# Fitting a minibinder to an archaeal DUF504 protein

A binder that covers exposed hydrophobic side chains must also accommodate the charged groups around them, since burying a charge without a partner is costly. The site on this archaeal DUF504 domain-containing protein poses that problem: its largely helical surface mixes aromatic and aliphatic residues with lysine, arginine and aspartate.

Target sequence: MKNPKTARDTLLKIFWVMGSLSDVIIEILHRGAPGDVKRIRGEDIRRVGKHWLETYSSSDIPYHRVLRIYYKGKLVFSRLKDDIVVDINELLRKDSEDP

Starting minibinder, 92 residues: GLTLAELIALLEQDPDDPVEFYYLFVAAMEALSATFERLEREAGEEDLEAVARERSRVMDRLTEIYDRYGSRRGLTPADLFRRAVERRRAAQ

Predicted complex (target, then binder):
Amino acid sequence: MKNPKTARDTLLKIFWVMGSLSDVIIEILHRGAPGDVKRIRGEDIRRVGKHWLETYSSSDIPYHRVLRIYYKGKLVFSRLKDDIVVDINELLRKDSEDP
Amino acid sequence: GLTLAELIALLEQDPDDPVEFYYLFVAAMEALSATFERLEREAGEEDLEAVARERSRVMDRLTEIYDRYGSRRGLTPADLFRRAVERRRAAQ
């Protein structure tokens, strides 16, 4: 079972190490959308806040609504127990060494 | 290598060189990951919440250090990353 703050930690780590979230896609819970998820591009995130993601689209997203995070197309965070997650620390170590 | 506590102490000394700050901060994030992965692995079920709370507290402290450093200097995370890349390439 994943702690909701692990999503925040994942996004902060990407942001601090790579300087941006441009390689990130976030899936959030969204009733009525296909599969009940909505995808948010990392470019729409203005700030990774303490309690929520601040977006340019004016809606703040609390971390408990974050279902999945993709970094460069790889799943690095998921609340769903059946998902296979890639270790973000290894991906960032590789990318920061050879940007 | 330096411990997480030592890296945080160096970051709190407000290094003048933004590239030095960047690499210390990356090292601190790596040390944090290693430290808490170990503590989570070693903790009994009754201690996992306390370990998670301590990790969150340290993450909040690092967030404050990072934000303050950038704010004081007008530097964004993109600026810090770019400067670090430029320094590496200039040394080649």
């Amino acid at each position: 079972m994943k702690n909701p703050k692990t999503a925040r930690d994942t996004l902060l780590k990407i942001f601090w190490v790579m300087g941006s979230l441009s390689d990130v896609i976030i899936e959030i819970l969204h009733r009525g959308a296909p599969g009940d998820v909505k995808r948010i591009r990392g470019e729409d995130i203005r700030r990774v806040g303490k309690h929520w993601l601040e977006t340019y689209s004016s809606s703040d997203i609390p971390y408990h609504r974050v279902l999945r995070i993709y970094y460069k197309g790889k799943l690095v965070f998921s609340r769903l127990k059946d998902d296979i997650v890639v270790d973000i620390n290894e991906l960032l170590r590789k990318d920061s060494e050879d940007p | 290598g330096l411990t997480l506590a030592e890296l945080i102490a160096l970051l709190e000394q407000d290094p003048d060189d933004p590239v030095e700050f960047y690499y210390l901060f990356v090292a601190a994030m790596e040390a944090l990951s290693a430290t808490f992965e170990r503590l989570e692995r070693e903790a009994g079920e009754e201690d996992l919440e306390a370990v998670a709370r301590e990790r969150s507290r340290v993450m909040d402290r690092l967030t404050e250090i990072y934000d303050r450093y950038g704010s004081r200097r007008g530097l964004t995370p993109a600026d810090l990353f770019r400067r670090a890349v430029e320094r590496r390439r200039a040394a080649q």

All structures and binding effects described here are predicted by computation, not measured in a laboratory.

At the start, binder residues F25 and M29 on helix 2 and M59, T63 and Y66 on helix 3 surround target W16. Binder R55 and D60 form salt bridges with target D9 and R8, respectively, while helix 4 lies against target F15, M18, G19 and P99. Each variant is built from and compared with the current lead, initially this design.

## 1. M29E

M29E brings a large decrease in predicted binding. The binder's methionine rests against target K13 and W16, whereas the glutamate variant cannot be placed reliably on the target. Although glutamate might pair with the lysine, the cost of burying a carboxylate beside the indole ring probably outweighs that attraction.

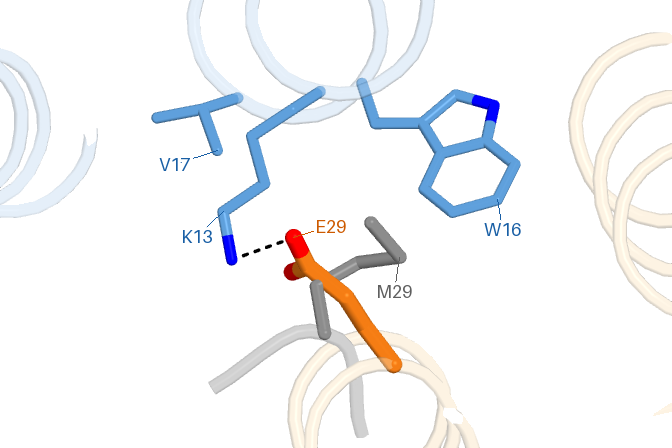
M29E beside target K13, W16 and V17, with the old side chain gray, the new one orange and target residues blue. These views use one predicted model apiece and draw its polar contacts as dashes; some don't hold up in repeat predictions, and the text doesn't count them.

## 2. D60G

The D60G variant is dropped, as it is predicted to bind far worse. Glycine cannot make the aspartate's salt bridge with target R8, and no dependable bound arrangement emerges. Both the missing charge and glycine's tendency to loosen a helix may contribute.

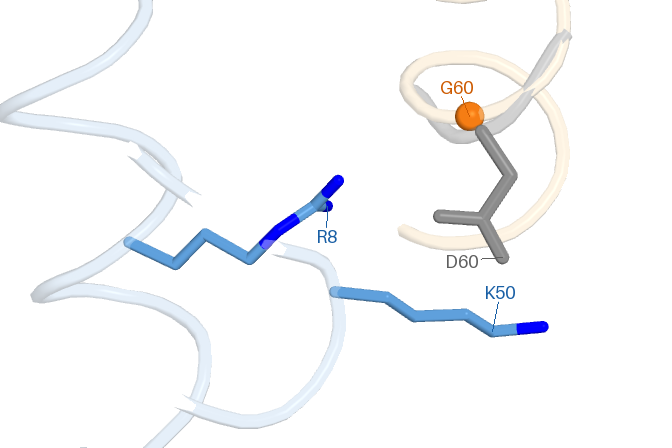
D60G, superimposed on the earlier design's pose, near target R8 and K50.

## 3. A78K

Introduce A78K and computed binding hardly shifts, so alanine stays. The alanine's backbone hydrogen-bonds to the backbone of target G19, while lysine only grazes target G19 and S20. The longer side chain apparently finds little to engage.

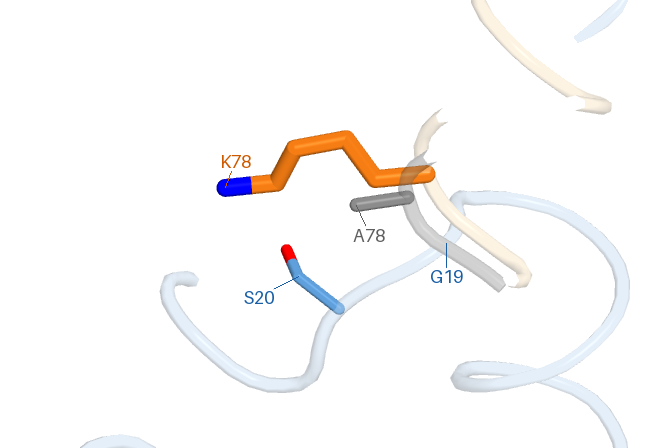
A78K near target G19 and S20.

## 4. F25W

For F25W, the predicted change in binding is a steep decrease. Binder F25 lies against target W16, but with tryptophan in its place the complex becomes uncertain. Both side chains are aromatic, so the likely difficulty is fitting the larger ring system.

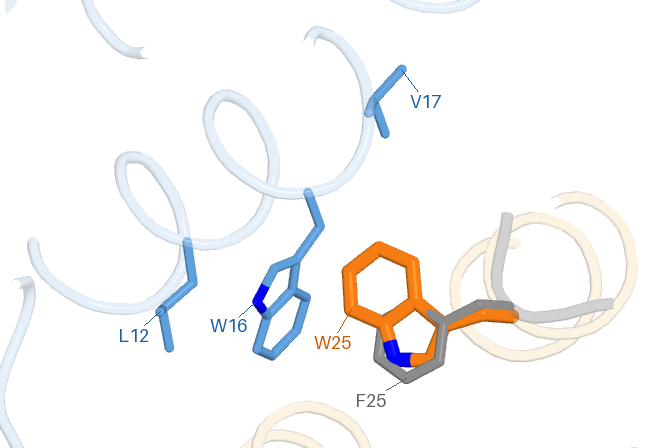
F25W, overlaid on the earlier design's pose, with target L12, W16 and V17.

## 5. T63Y

The T63Y variant is set aside, with much weaker modelled binding. The binder's compact threonine touches target W16, and the tyrosine version has no well-defined placement. A phenol ring may need more room than this position offers.

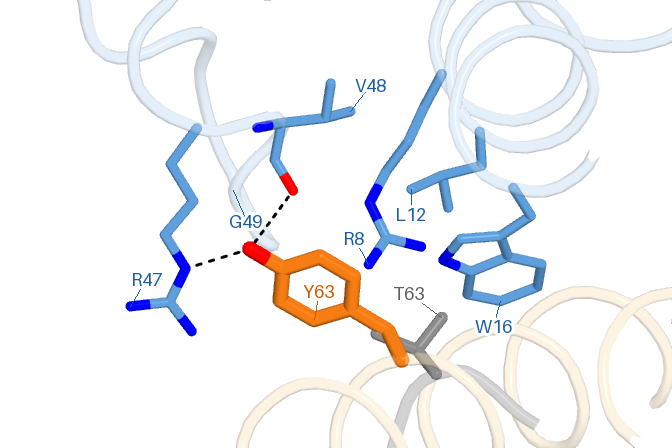
T63Y among target R8, L12, W16, R47, V48 and G49.

## 6. T63W

Introduce T63W and the result is a sharp decline in predicted binding. Threonine's contact with target W16 again gives way to an unreliable complex. Taken together, the two aromatic swaps suggest a tight limit on size at binder position 63.

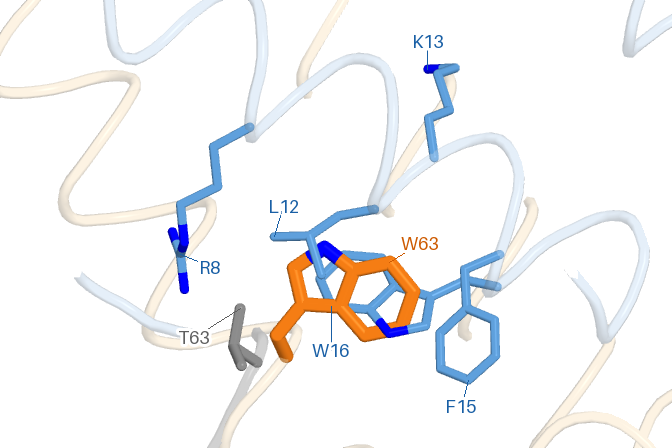
T63W, laid onto the earlier design's pose, with target R8, L12, K13, F15 and W16.

## 7. Y66H

Y66H increases predicted binding, and this variant becomes the current lead. Tyrosine and histidine both sit against target W16, so the contacts alone do not explain the gain. The smaller imidazole may fit beside the indole more comfortably while preserving an aromatic contact.

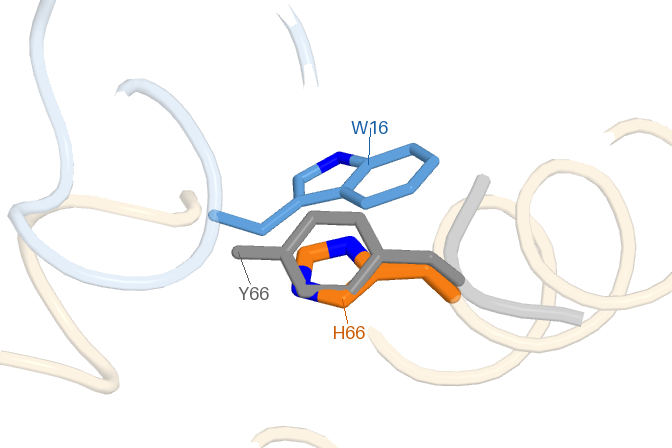
Y66H beside target W16.

## 8. F81W

The F81W variant is discarded because it is expected to bind far more weakly. In the current lead, binder F81 nestles against target M18, S96 and P99, but the tryptophan variant yields no trustworthy binding geometry. Its broader ring may crowd these neighbours.

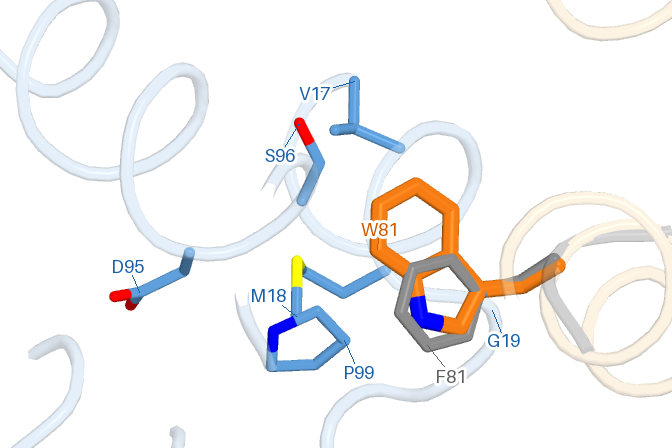
F81W, superimposed on the earlier design's pose, with target V17, M18, G19, D95, S96 and P99.

## 9. M59L+V85L

Introduce M59L+V85L and predicted binding falls steeply. Binder M59 spans target D9, L12 and W16, and binder V85 meets target P99. With both replaced, the bound position is uncertain. Branched leucine may lack methionine's reach or take up too much of valine's space, but the effects cannot be separated.

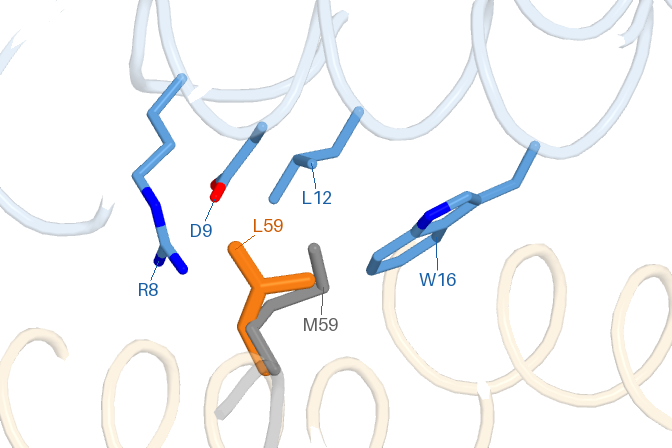
The M59L swap with target R8, D9, L12 and W16.

## 10. P77A

The computed effect of P77A is an increase in binding, so it joins Y66H in the current lead. Proline contacts target F15 and G19, and alanine retains the F15 contact. Elsewhere, binder E40 gains a salt bridge with target K5, while binder R55 settles against that same lysine and no longer lies close to the like charge of target K13. Removing the rigid proline ring may let the binder seat itself a little differently.

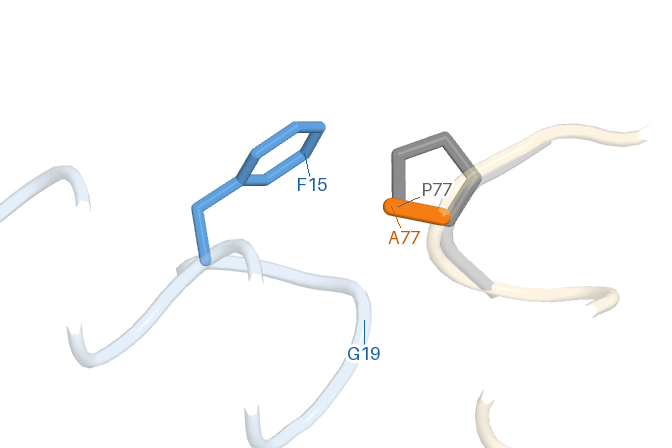
P77A beside target F15 and G19.

## 11. L32Y+F81R

The L32Y+F81R variant is predicted to bind better, and both swaps enter the current lead. Binder L32 has no consistent target contact, whereas tyrosine reaches target D9, lying against it and forming a hydrogen bond. Binder R81 keeps phenylalanine's contact with target M18 but exchanges those with target S96 and P99 for a hydrogen bond to the backbone of target D95. The contacts of binder E40 and R55 with target K5 disappear.

Each new side chain combines a packing surface with a hydrogen-bond donor, which plausibly suits these oxygen-bearing parts of the site. Neither swap can be credited alone.

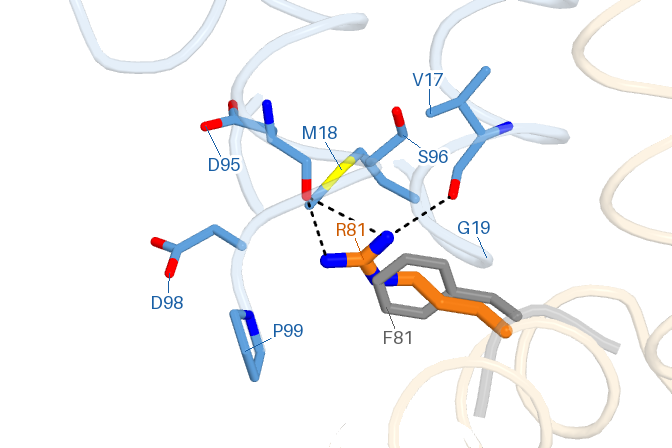
The F81R swap with target V17, M18, G19, D95, S96, D98 and P99.

## 12. E40G

Introduce E40G and there is no appreciable shift in modelled binding, so the current lead stands. Binder E40 now lacks a steady partner, which may explain why it is dispensable. Glycine just brushes target N3, and binder F36 gains a backbone hydrogen bond with that residue, without evident net benefit.

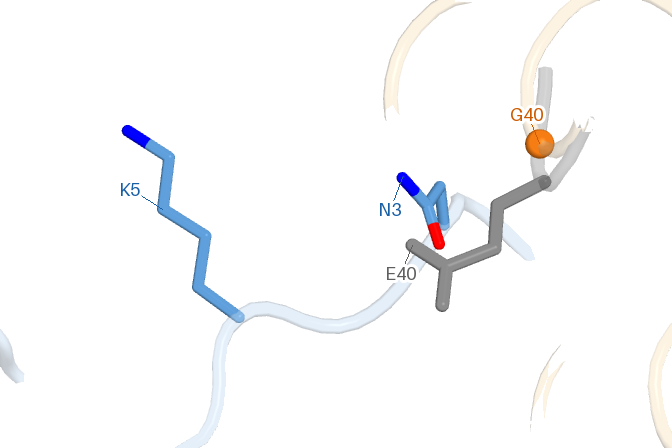
E40G near target N3 and K5.

## 13. F25Y+A78K

F25Y+A78K produces a large decrease in predicted binding. Binder position 25 still contacts target W16 and position 78 still meets target G19, but binder M29 loses its contact with target K13. Since A78K alone is roughly neutral in the starting design, suspicion falls on the tyrosine hydroxyl, which might disturb the hydrophobic cluster. This remains an inference, as F25Y is not isolated.

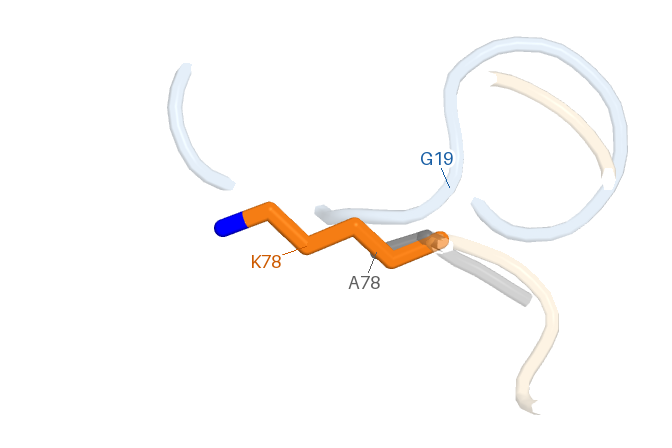
The A78K swap beside target G19.

## 14. F25Y+H66M

The F25Y+H66M variant is dropped, with far poorer computed binding. Binder F25 and H66 both flank target W16, and changing them together leaves no convincing docked structure. The result fits a penalty for the added hydroxyl, although replacing histidine's flat ring with a flexible chain could also matter.

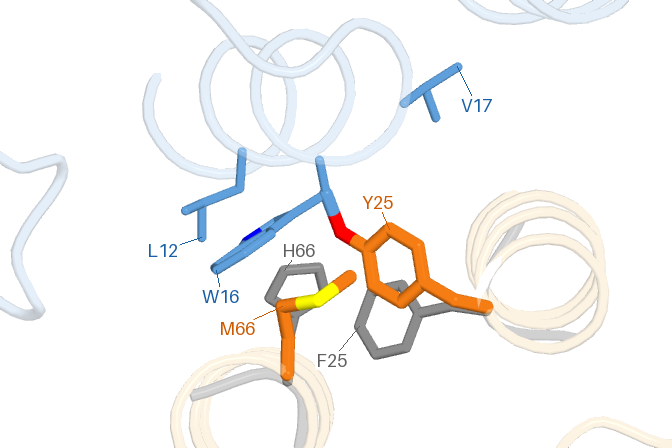
F25Y+H66M with target L12, W16 and V17.

## 15. L62V

Introduce L62V and predicted binding stays about level, so leucine is retained. Binder L62 only skims target W16, while the smaller valine makes fuller contact with it. An added contact therefore need not improve the interface as a whole.

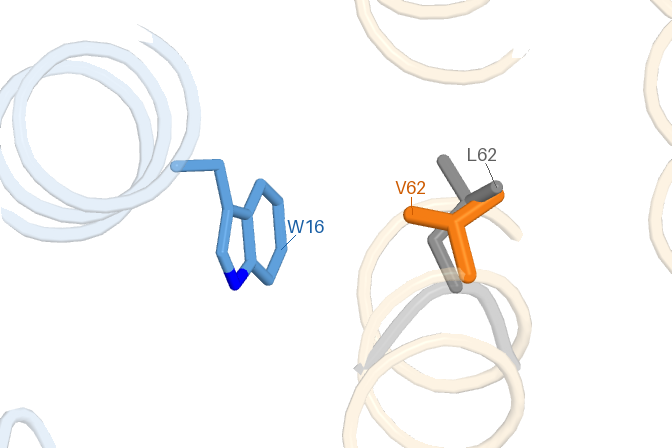
L62V beside target W16.

## 16. M29L

M29L gives an increase in predicted binding and is carried into the current lead. Leucine lies against target K13 and W16 just as methionine does, so no new partner accounts for the gain. It may offer a similar hydrophobic surface with less flexibility to lose on binding. A preference for nonpolar packing here would also fit the result with M29E.

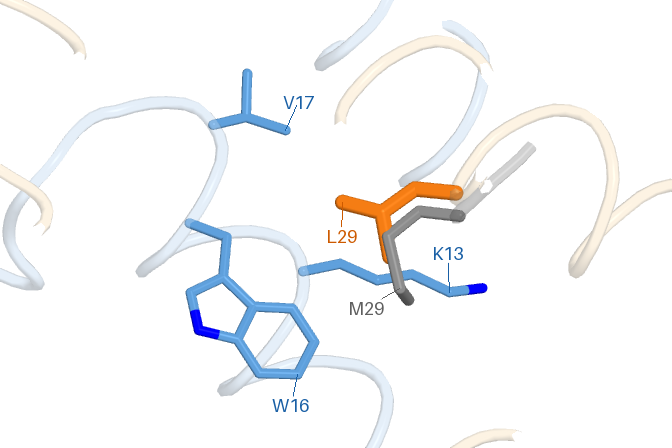
M29L beside target K13, W16 and V17.

## What the target wants from a binder

The best design overall carries M29L+L32Y+Y66H+P77A+F81R. Its interface is modelled with confidence, and it is predicted to bind far better than the start.

Final sequence: GLTLAELIALLEQDPDDPVEFYYLFVAALEAYSATFERLEREAGEEDLEAVARERSRVMDRLTEIHDRYGSRRGLTAADLRRRAVERRRAAQ

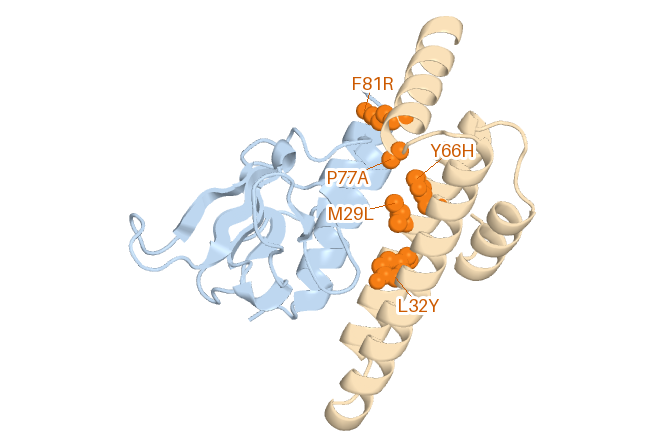
The whole final complex, with the target pale blue, the binder pale orange and side chains that differ from the start as orange spheres.

The predictions favor a closely fitted enclosure for target W16, formed on the binder by phenylalanine at 25, leucine at 29, methionine at 59, compact threonine at 63 and histidine at 66. On helix 4, they prefer alanine to proline at 77, beside target F15.

Around this core, they favor side chains that meet the target's polar groups. Binder D60 pairs with target R8 and K50, and binder R55 and Y32 engage target D9. Binder R81 lies along target M18 while hydrogen-bonding to the backbone of target V17 and D95, though Y32 and R81 are supported only as a pair. Binder Y22, S33 and R88 supply further hydrogen bonds whose importance is untested.

The predictions argue against a negative charge at binder position 29, glycine at 60, large aromatics at 63, and tryptophan at 25 or 81. The combination M59L+V85L is also disfavored, as, probably, is tyrosine at 25. The single swaps tried at 40, 62 and 78 make little predicted difference.